# A helical minibinder against a signal transduction protein

The target was a signal transduction protein, or possibly one domain of it. All structures and changes in binding described here came from computer prediction, with nothing measured at the bench.

Target: MGVDNTPVEKLMSTDLLTVTPDTDISEAAAILLDEGVGSLIVLDTEENLAGVLTSTDFVAVVSGDHSSYSGTVRDHMTQNVLTVPSTATLHDVAVKMIREDVQHLPVASNKNEIVGMVSATDLTAQLTYMGSSGTD

Starting binder: SLSEEERDEKREELEEKMKELIEKIEEAMENGDEDIEEIKEEYEELKEEFKEFKEDINLEDINEEDAILFLRYMHLRQLFLILLLI

Predicted starting complex, target first:
């Protein structure tokens, strides 16, 4: 089929929801819930990628502590952030998600600027759609 | 290691189990259903089956059907974790 040649930049979301490392974790949780997104990109003051905060990270915070405390995004974010280049194929992205057990990957430009986000859910929908043309 | 035919059959089995469990989770989230403990048990069983299936494949050469299977499993896991929050 032609799926292996499709670059992730054709699929990725470009309406990025971002927070800073100093954002209160409760504020970040509210954004995740209100916007119905699975992850937030954490950018420092120079707009460099500092981390990713996922709904999984938030579940762990709420479940493990039982307090509505708090702290900041920096205290809870994933700091070893894996990214993919915008030219990566959908196959490459899928392999990386599965190998690294991550559901969201920021997409970086050639200048290491974050230009998008791809999720396992969106990738699945795209791969399924391309394989079964014309499906509603 | 599984043959290609055995792998196809296992993939189809896992796909059906996931579809059924996703439906149960979504219904529990909407209705506040009291079968959460049964859902947990089914999820843990399915999680172990996926772990075993993953060990039988070469990720570098993963085909699209297996890739879709694992990506959907990640979605199921996310739904399950959200359910536990409620």
């Amino acid at each position: 089929m032609g799926v292996d040649n499709t670059p992730v930049e054709k699929l990725m979301s470009t309406d990025l929801l971002t927070v800073t490392p100093d954002t209160d974790i409760s504020e970040a949780a509210a954004i995740l819930l209100d916007e119905g997104v699975g992850s937030l990109i954490v950018l420092d003051t120079e707009e460099n990628l500092a981390g990713v905060l996922t709904s999984t990270d938030f579940v762990a915070v709420v479940s493990g502590d039982h307090s509505s405390y708090s702290g900041t995004v920096r205290d809870h974010m994933t700091q070893n952030v894996l990214t993919v280049p915008s030219t990566a194929t959908l196959h490459d992205v899928a392999v990386k998600m599965i190998r690294e057990d991550v559901q969201h990957l920021p997409v970086a430009s050639n200048k290491n600027e974050i230009v998008g986000m791809v999720s396992a859910t969106d990738l699945t929908a795209q791969l399924t759609y391309m394989g079964s043309s014309g499906t509603d | 290691s599984l043959s290609e035919e055995e792998r196809d059959e296992k993939r189809e089995e896992l796909e059906e189990k996931m579809k059924e469990l996703i439906e149960k989770i979504e219904e529990a989230m909407e209705n506040g259903d009291e079968d959460i403990e049964e859902i947990k048990e089914e999820y843990e069983e399915l999680k172990e089956e996926f772990k075993e299936f993953k060990e039988d494949i070469n990720l570098e050469d993963i085909n699209e059907e297996d890739a879709i299977l694992f990506l959907r499993y990640m979605h199921l896991r996310q739904l399950f974790l959200i359910l536990l929050l409620i």

The binder laid helix 3 across several target helices, reaching from the target's Leu127 past Met97 and Ile98 to Val59. Helix 2 and the following loop met the target around His91, Ile98 and Arg99. Each mutant was built on and compared with the parent, the best design up to that point. Mutations always refer to the binder.

## Helices 2 and 3

Glu64→Asp/Leu71→Arg changed a glutamate that grazed target Val3 and Asp4 and a leucine packed against target Met97, Ala120, Leu123 and Thr124. The mutant came out far behind in the prediction, with no reliable placement on the target. Burying a charge in that largely nonpolar patch was the likely problem, although Asp64 was not tested alone.

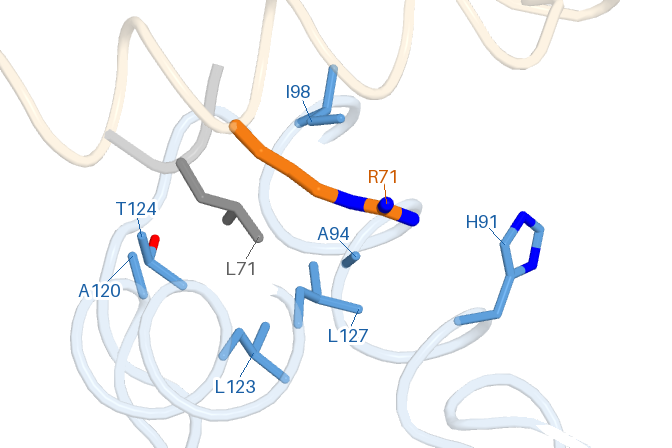
Leu71→Arg near target Ala120, Leu123 and Thr124, with the old side chain gray, the new one orange and target residues blue. These views use one predicted model apiece and draw its polar contacts as dashes; the description keeps to bonds found in a majority of the models.

Phe70→Ile/Leu71→Met altered the same leucine and a ring resting on target Ile98. This pair fell behind. Ile70 still touched Ile98, while Met71 traded target Met97 and Ala120 for Ala94 and Ile98, and binder Lys54 lost its hold on Ile98. Shape apparently mattered as well as hydrophobicity.

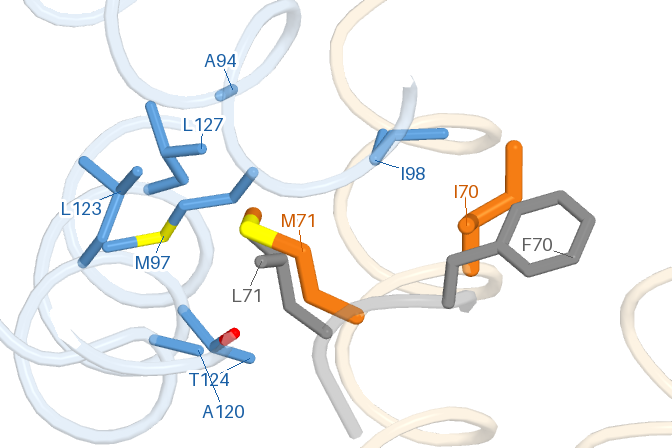
Leu71→Met and Phe70→Ile beside target Ala94, Met97, Ile98 and Leu123.

Lys54→Arg/Phe70→Trp enlarged two residues that packed against target Ile98, the lysine also hydrogen bonding to its backbone. The prediction put the mutant behind. Arg54 kept the bond without the packing, Trp70 stayed on Ile98, and binder Leu71 left target Ala120. The extra bulk may have shifted the fit.

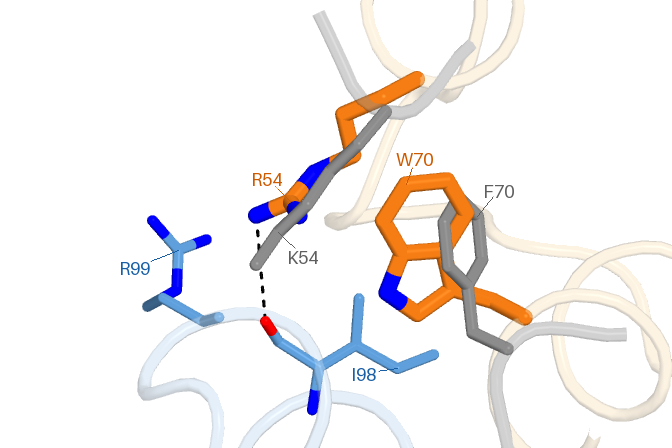
Lys54→Arg and Phe70→Trp next to target Ile98 and Arg99.

In Phe50→Met/Glu64→Ile, the phenylalanine had no consistent target contact, and the glutamate only brushed target Val3 and Asp4. The mutant came out ahead and became the parent. Met50 stayed off the target, whereas Ile64 packed against its Val3, Leu127 and Met130. Replacing an acid near Asp4 with nonpolar packing plausibly helped, though Met50 could have contributed indirectly.

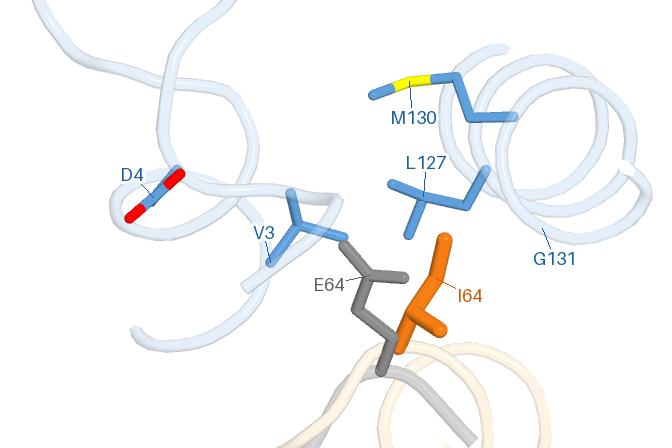
Glu64→Ile among target Val3, Asp4, Leu127 and Met130.

Ile64→Ser/Phe70→Tyr replaced that isoleucine and added a hydroxyl to the ring on target Ile98. It trailed the parent in the prediction. Ser64 hydrogen bonded to target Asp4 and Tyr70 remained on Ile98, but binder Lys54 lost its hydrogen bond. An exposed polar contact was probably poor compensation for the isoleucine's packing.

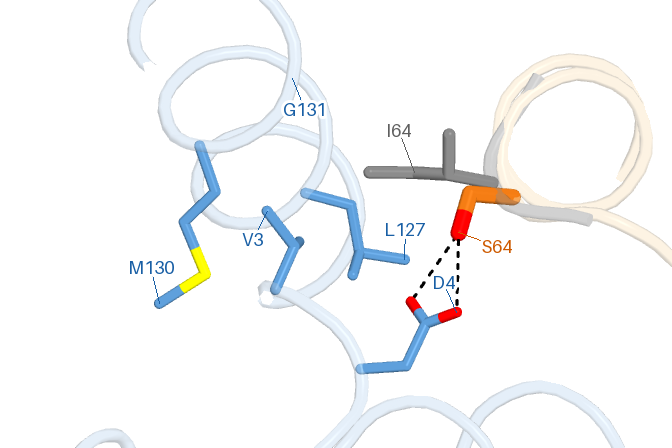
Ile64→Ser near target Val3, Asp4 and Leu127.

## Around target Asp101 and Val59

Arg77→Lys/Leu85→Phe involved an arginine salt-bridged to target Asp101 and a leucine lying on target Val59 and Val62. The two designs came out about level, so the parent stayed. Lys77 preserved the bridge, and Phe85 packed against target Val59, Ala60 and Ser63. Both sites seemed to tolerate a change that kept their chemistry.

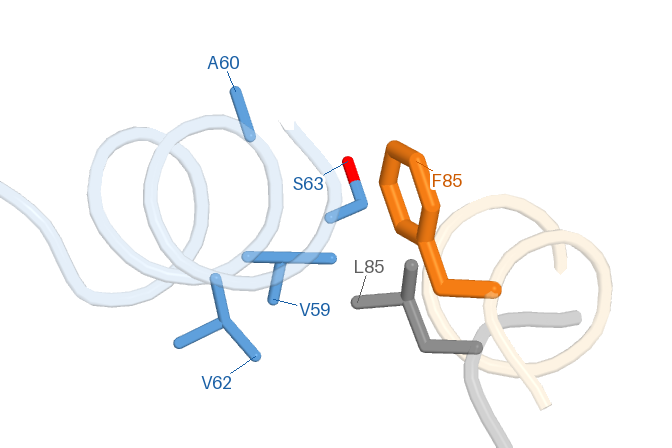
Leu85→Phe beside target Val59, Ala60, Val62 and Ser63.

Lys54→Ile/Arg77→Met put nonpolar side chains in place of those bonding to the target's Ile98 backbone and Asp101. The mutant landed far behind, and no dependable binding mode emerged. Neither replacement could donate a side-chain hydrogen bond, so two polar anchors were presumably lost together.

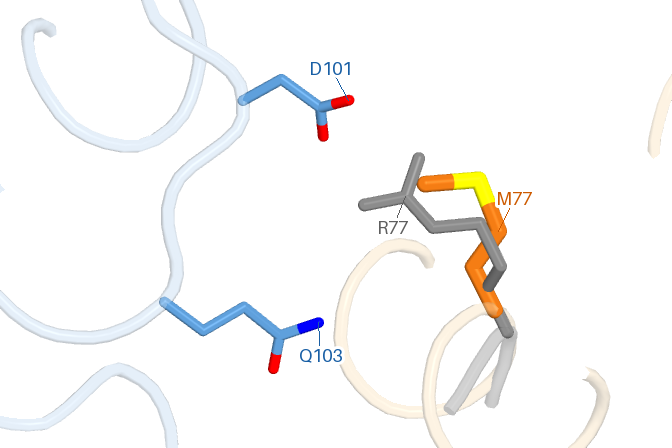
Arg77→Met by target Asp101 and Gln103.

## The loop and helix 3

Glu60→Pro/His75→Ile changed a loop glutamate paired with target Arg99 and a histidine in faint contact with target Gln103 and Thr121. This mutant moved ahead in the prediction, and both mutations were carried forward. Pro60 only skimmed the target, but Ile75 packed against target Ala120 and Thr121, and the backbone of binder Met74 gained a hydrogen bond to Gln103. Closer packing, a stiffer loop or both may have outweighed the lost salt bridge.

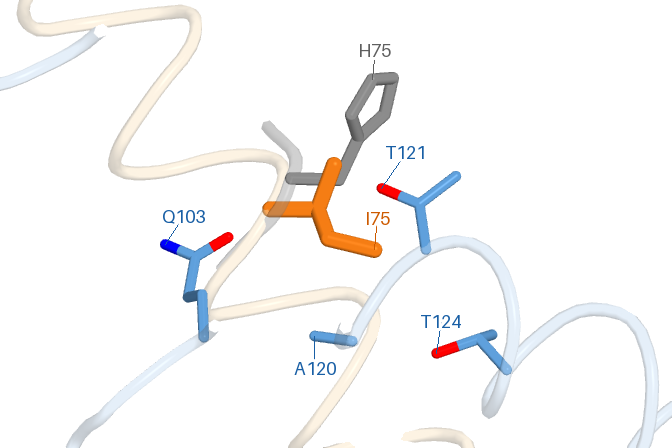
His75→Ile near target Gln103, Ala120 and Thr121.

Next came Ile62→Phe/Ala67→Ser. The backbone of Ile62 had hydrogen bonded to target His91, and Ala67 had lightly touched target Ala94 and Ile98. The result was far behind the new parent. Phe62 packed against Ile98, and Ser67 took over bonding to His91, while binder Ile64, Ile68 and Gln78 lost contacts with target Leu127, Thr128 and Ser55, respectively. Such scattered losses suggested that helix 3 had been displaced.

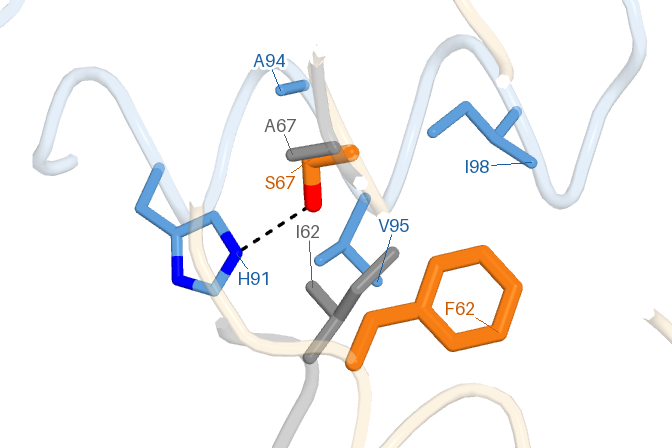
Ile62→Phe and Ala67→Ser beside target His91, Ala94 and Ile98.

Ile64→Phe/Arg77→Leu exchanged the residues touching target Leu127 and Asp101. The prediction placed it behind. Phe64 lay against target Asp4, Leu90 and His91 instead, and Leu77 made no lasting contact. Either the redirected packing or the missing salt bridge could have been responsible.

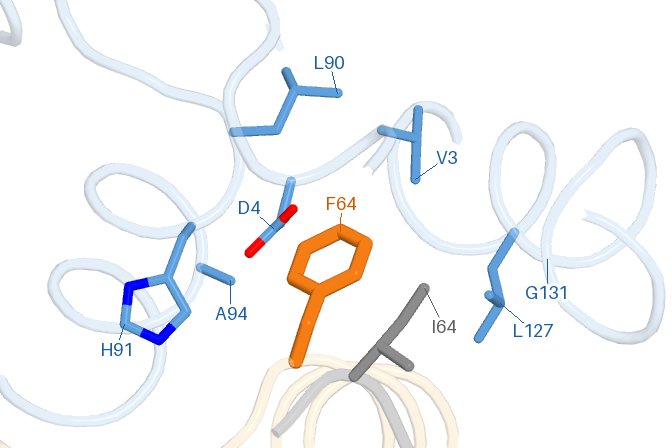
Ile64→Phe among target Asp4, Leu90, His91 and Leu127.

Ile62→Leu/Arg77→Leu combined the same arginine replacement with a change at the loop residue bonded to target His91. It came out far behind. The bridge was again absent, yet Leu62 kept its backbone bond and added packing on target Val95. The contacts did not explain why this drop was larger.

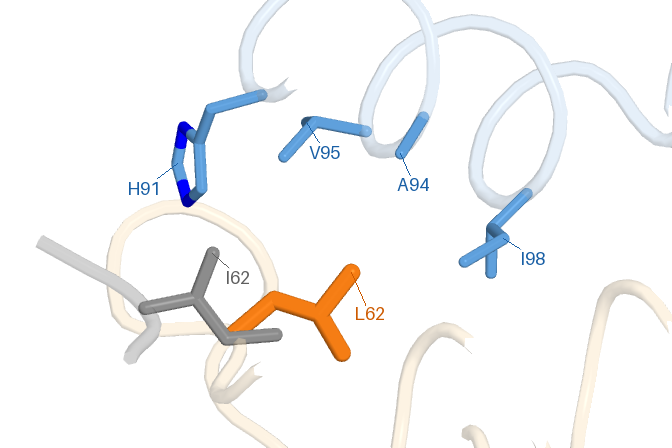
Ile62→Leu near target His91, Val95 and Ile98.

Leu59→His/Ile75→Phe introduced rings where the leucine had covered target Ile98 and Arg99 and the isoleucine had met target Ala120 and Thr121. Here the mutant lagged by a wide margin. His59 merely grazed Arg99, Phe75 found no stable partner, and binder Ile68 and Arg72 both let go of target Thr128. Flat rings appeared to fit these surfaces less well than aliphatic side chains.

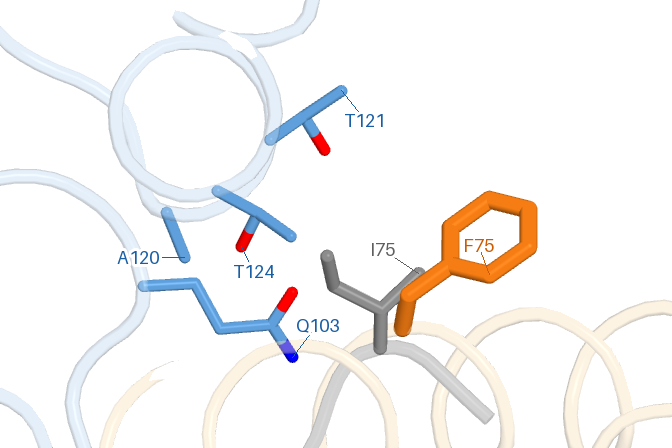
Ile75→Phe by target Gln103, Ala120 and Thr121.

Leu59→Asp/Met74→Tyr changed that leucine along with a methionine nestled among target Met97, Ile98, Asp101, Val102 and Gln103. The prediction left it far behind. Asp59 touched only target Arg99. Tyr74 hydrogen bonded to Asp101 but lost Met97, Val102 and the backbone bond to Gln103. A rigid ring probably could not follow this surface as methionine had, and Asp59 offered little nonpolar cover.

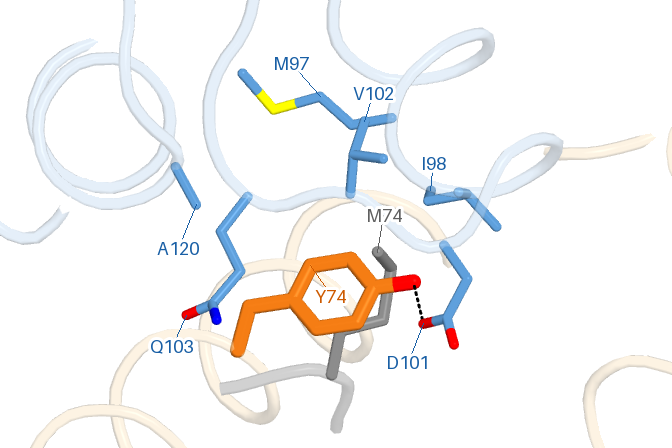
Met74→Tyr among target Met97, Ile98, Asp101, Val102 and Gln103.

Ala67→Pro/Ile68→Met altered the alanine near target Ala94 and Ile98 and an isoleucine on target Leu127 and Thr128. This one finished a long way behind. Pro67 packed against Ala94 and Met68 added target Thr124, but binder Ile62, Ile64 and Leu71 lost target His91, Leu127 and Met97, respectively. Proline lacks a backbone amide hydrogen and may have distorted the start of helix 3.

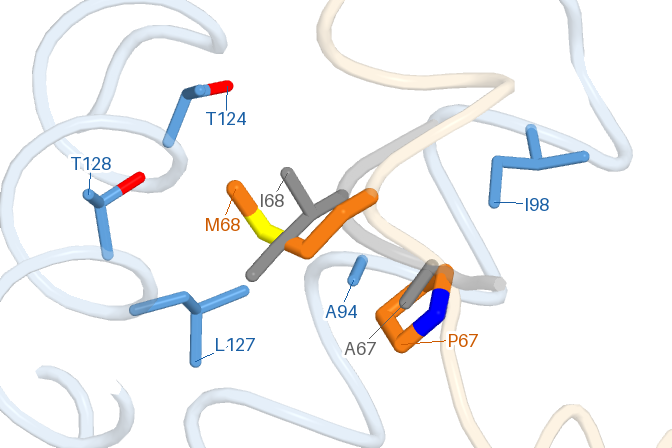
Ile68→Met and Ala67→Pro near target Ala94, Thr124, Leu127 and Thr128.

Ile62→Val/Ile75→Val shortened the residues at target His91 and at target Ala120 and Thr121 by one carbon each. The parent stayed ahead in the prediction. Val62 retained the backbone bond and packed against His91, whereas Val75 scarcely reached target Gln103 and Thr121. Lost packing at position 75 was the likelier cause.

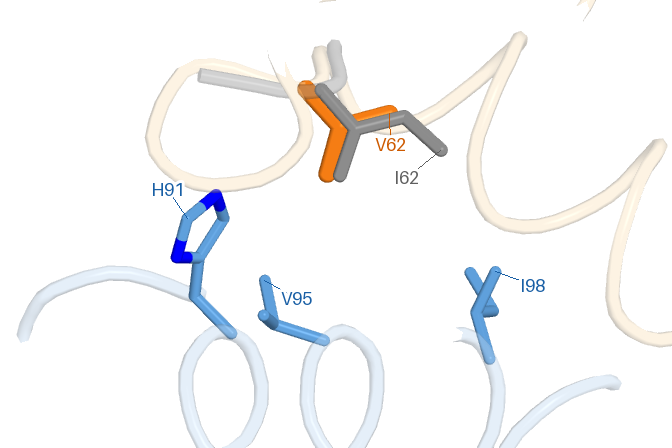
Ile62→Val beside target His91, Val95 and Ile98.

Leu59→Met/Arg77→Ala replaced the leucine on target Ile98 and Arg99 and the arginine paired with target Asp101. It came out behind. Met59 kept both of leucine's partners, but Ala77 had none, and binder Gln78 lost its hydrogen bond to target Ser55. This pointed toward the missing polar contacts, without clearing Met59.

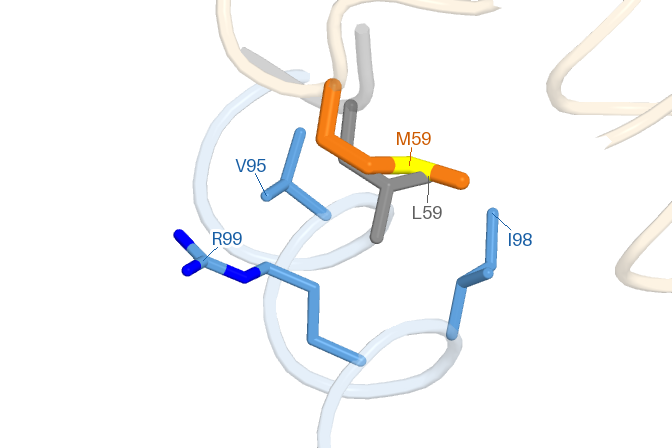
Leu59→Met near target Val95, Ile98 and Arg99.

## The whole interface

The best design carried Phe50→Met/Glu60→Pro/Glu64→Ile/His75→Ile. It came out far ahead of the starting binder in the prediction, with a confidently modelled interface.

Final binder: SLSEEERDEKREELEEKMKELIEKIEEAMENGDEDIEEIKEEYEELKEEMKEFKEDINLPDINIEDAILFLRYMILRQLFLILLLI

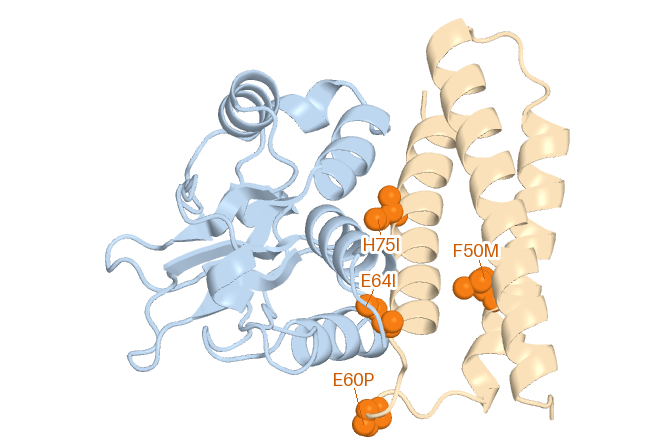
The final complex, with the target pale blue, the binder pale orange and side chains that differ from the start as orange spheres.

The predictions favored a nonpolar face on helix 3, with Phe70, Leu71 and a flexible Met74 around target Met97 and Ile98. They also favored isoleucines at binder positions 64 and 68 against target Leu127, and at 75 against target Ala120 and Thr121. In the loop, Leu59 covered target Ile98 and Arg99, and Ile62 bonded through its backbone to target His91.

Position 77 appeared to need a positive charge for target Asp101, since lysine was tolerated and every mutant with a neutral residue there fell behind. Binder Arg72 and Gln78 supplied hydrogen bonds to target Thr128 and Ser55, and position 85 accepted leucine or phenylalanine on target Val59.

Because mutations came in pairs, single-position preferences remain inferences. With that caution, the predictions argued against charge at 71, polar residues at 59 or 64, proline at 67, and aromatic rings at 62, 74 or 75.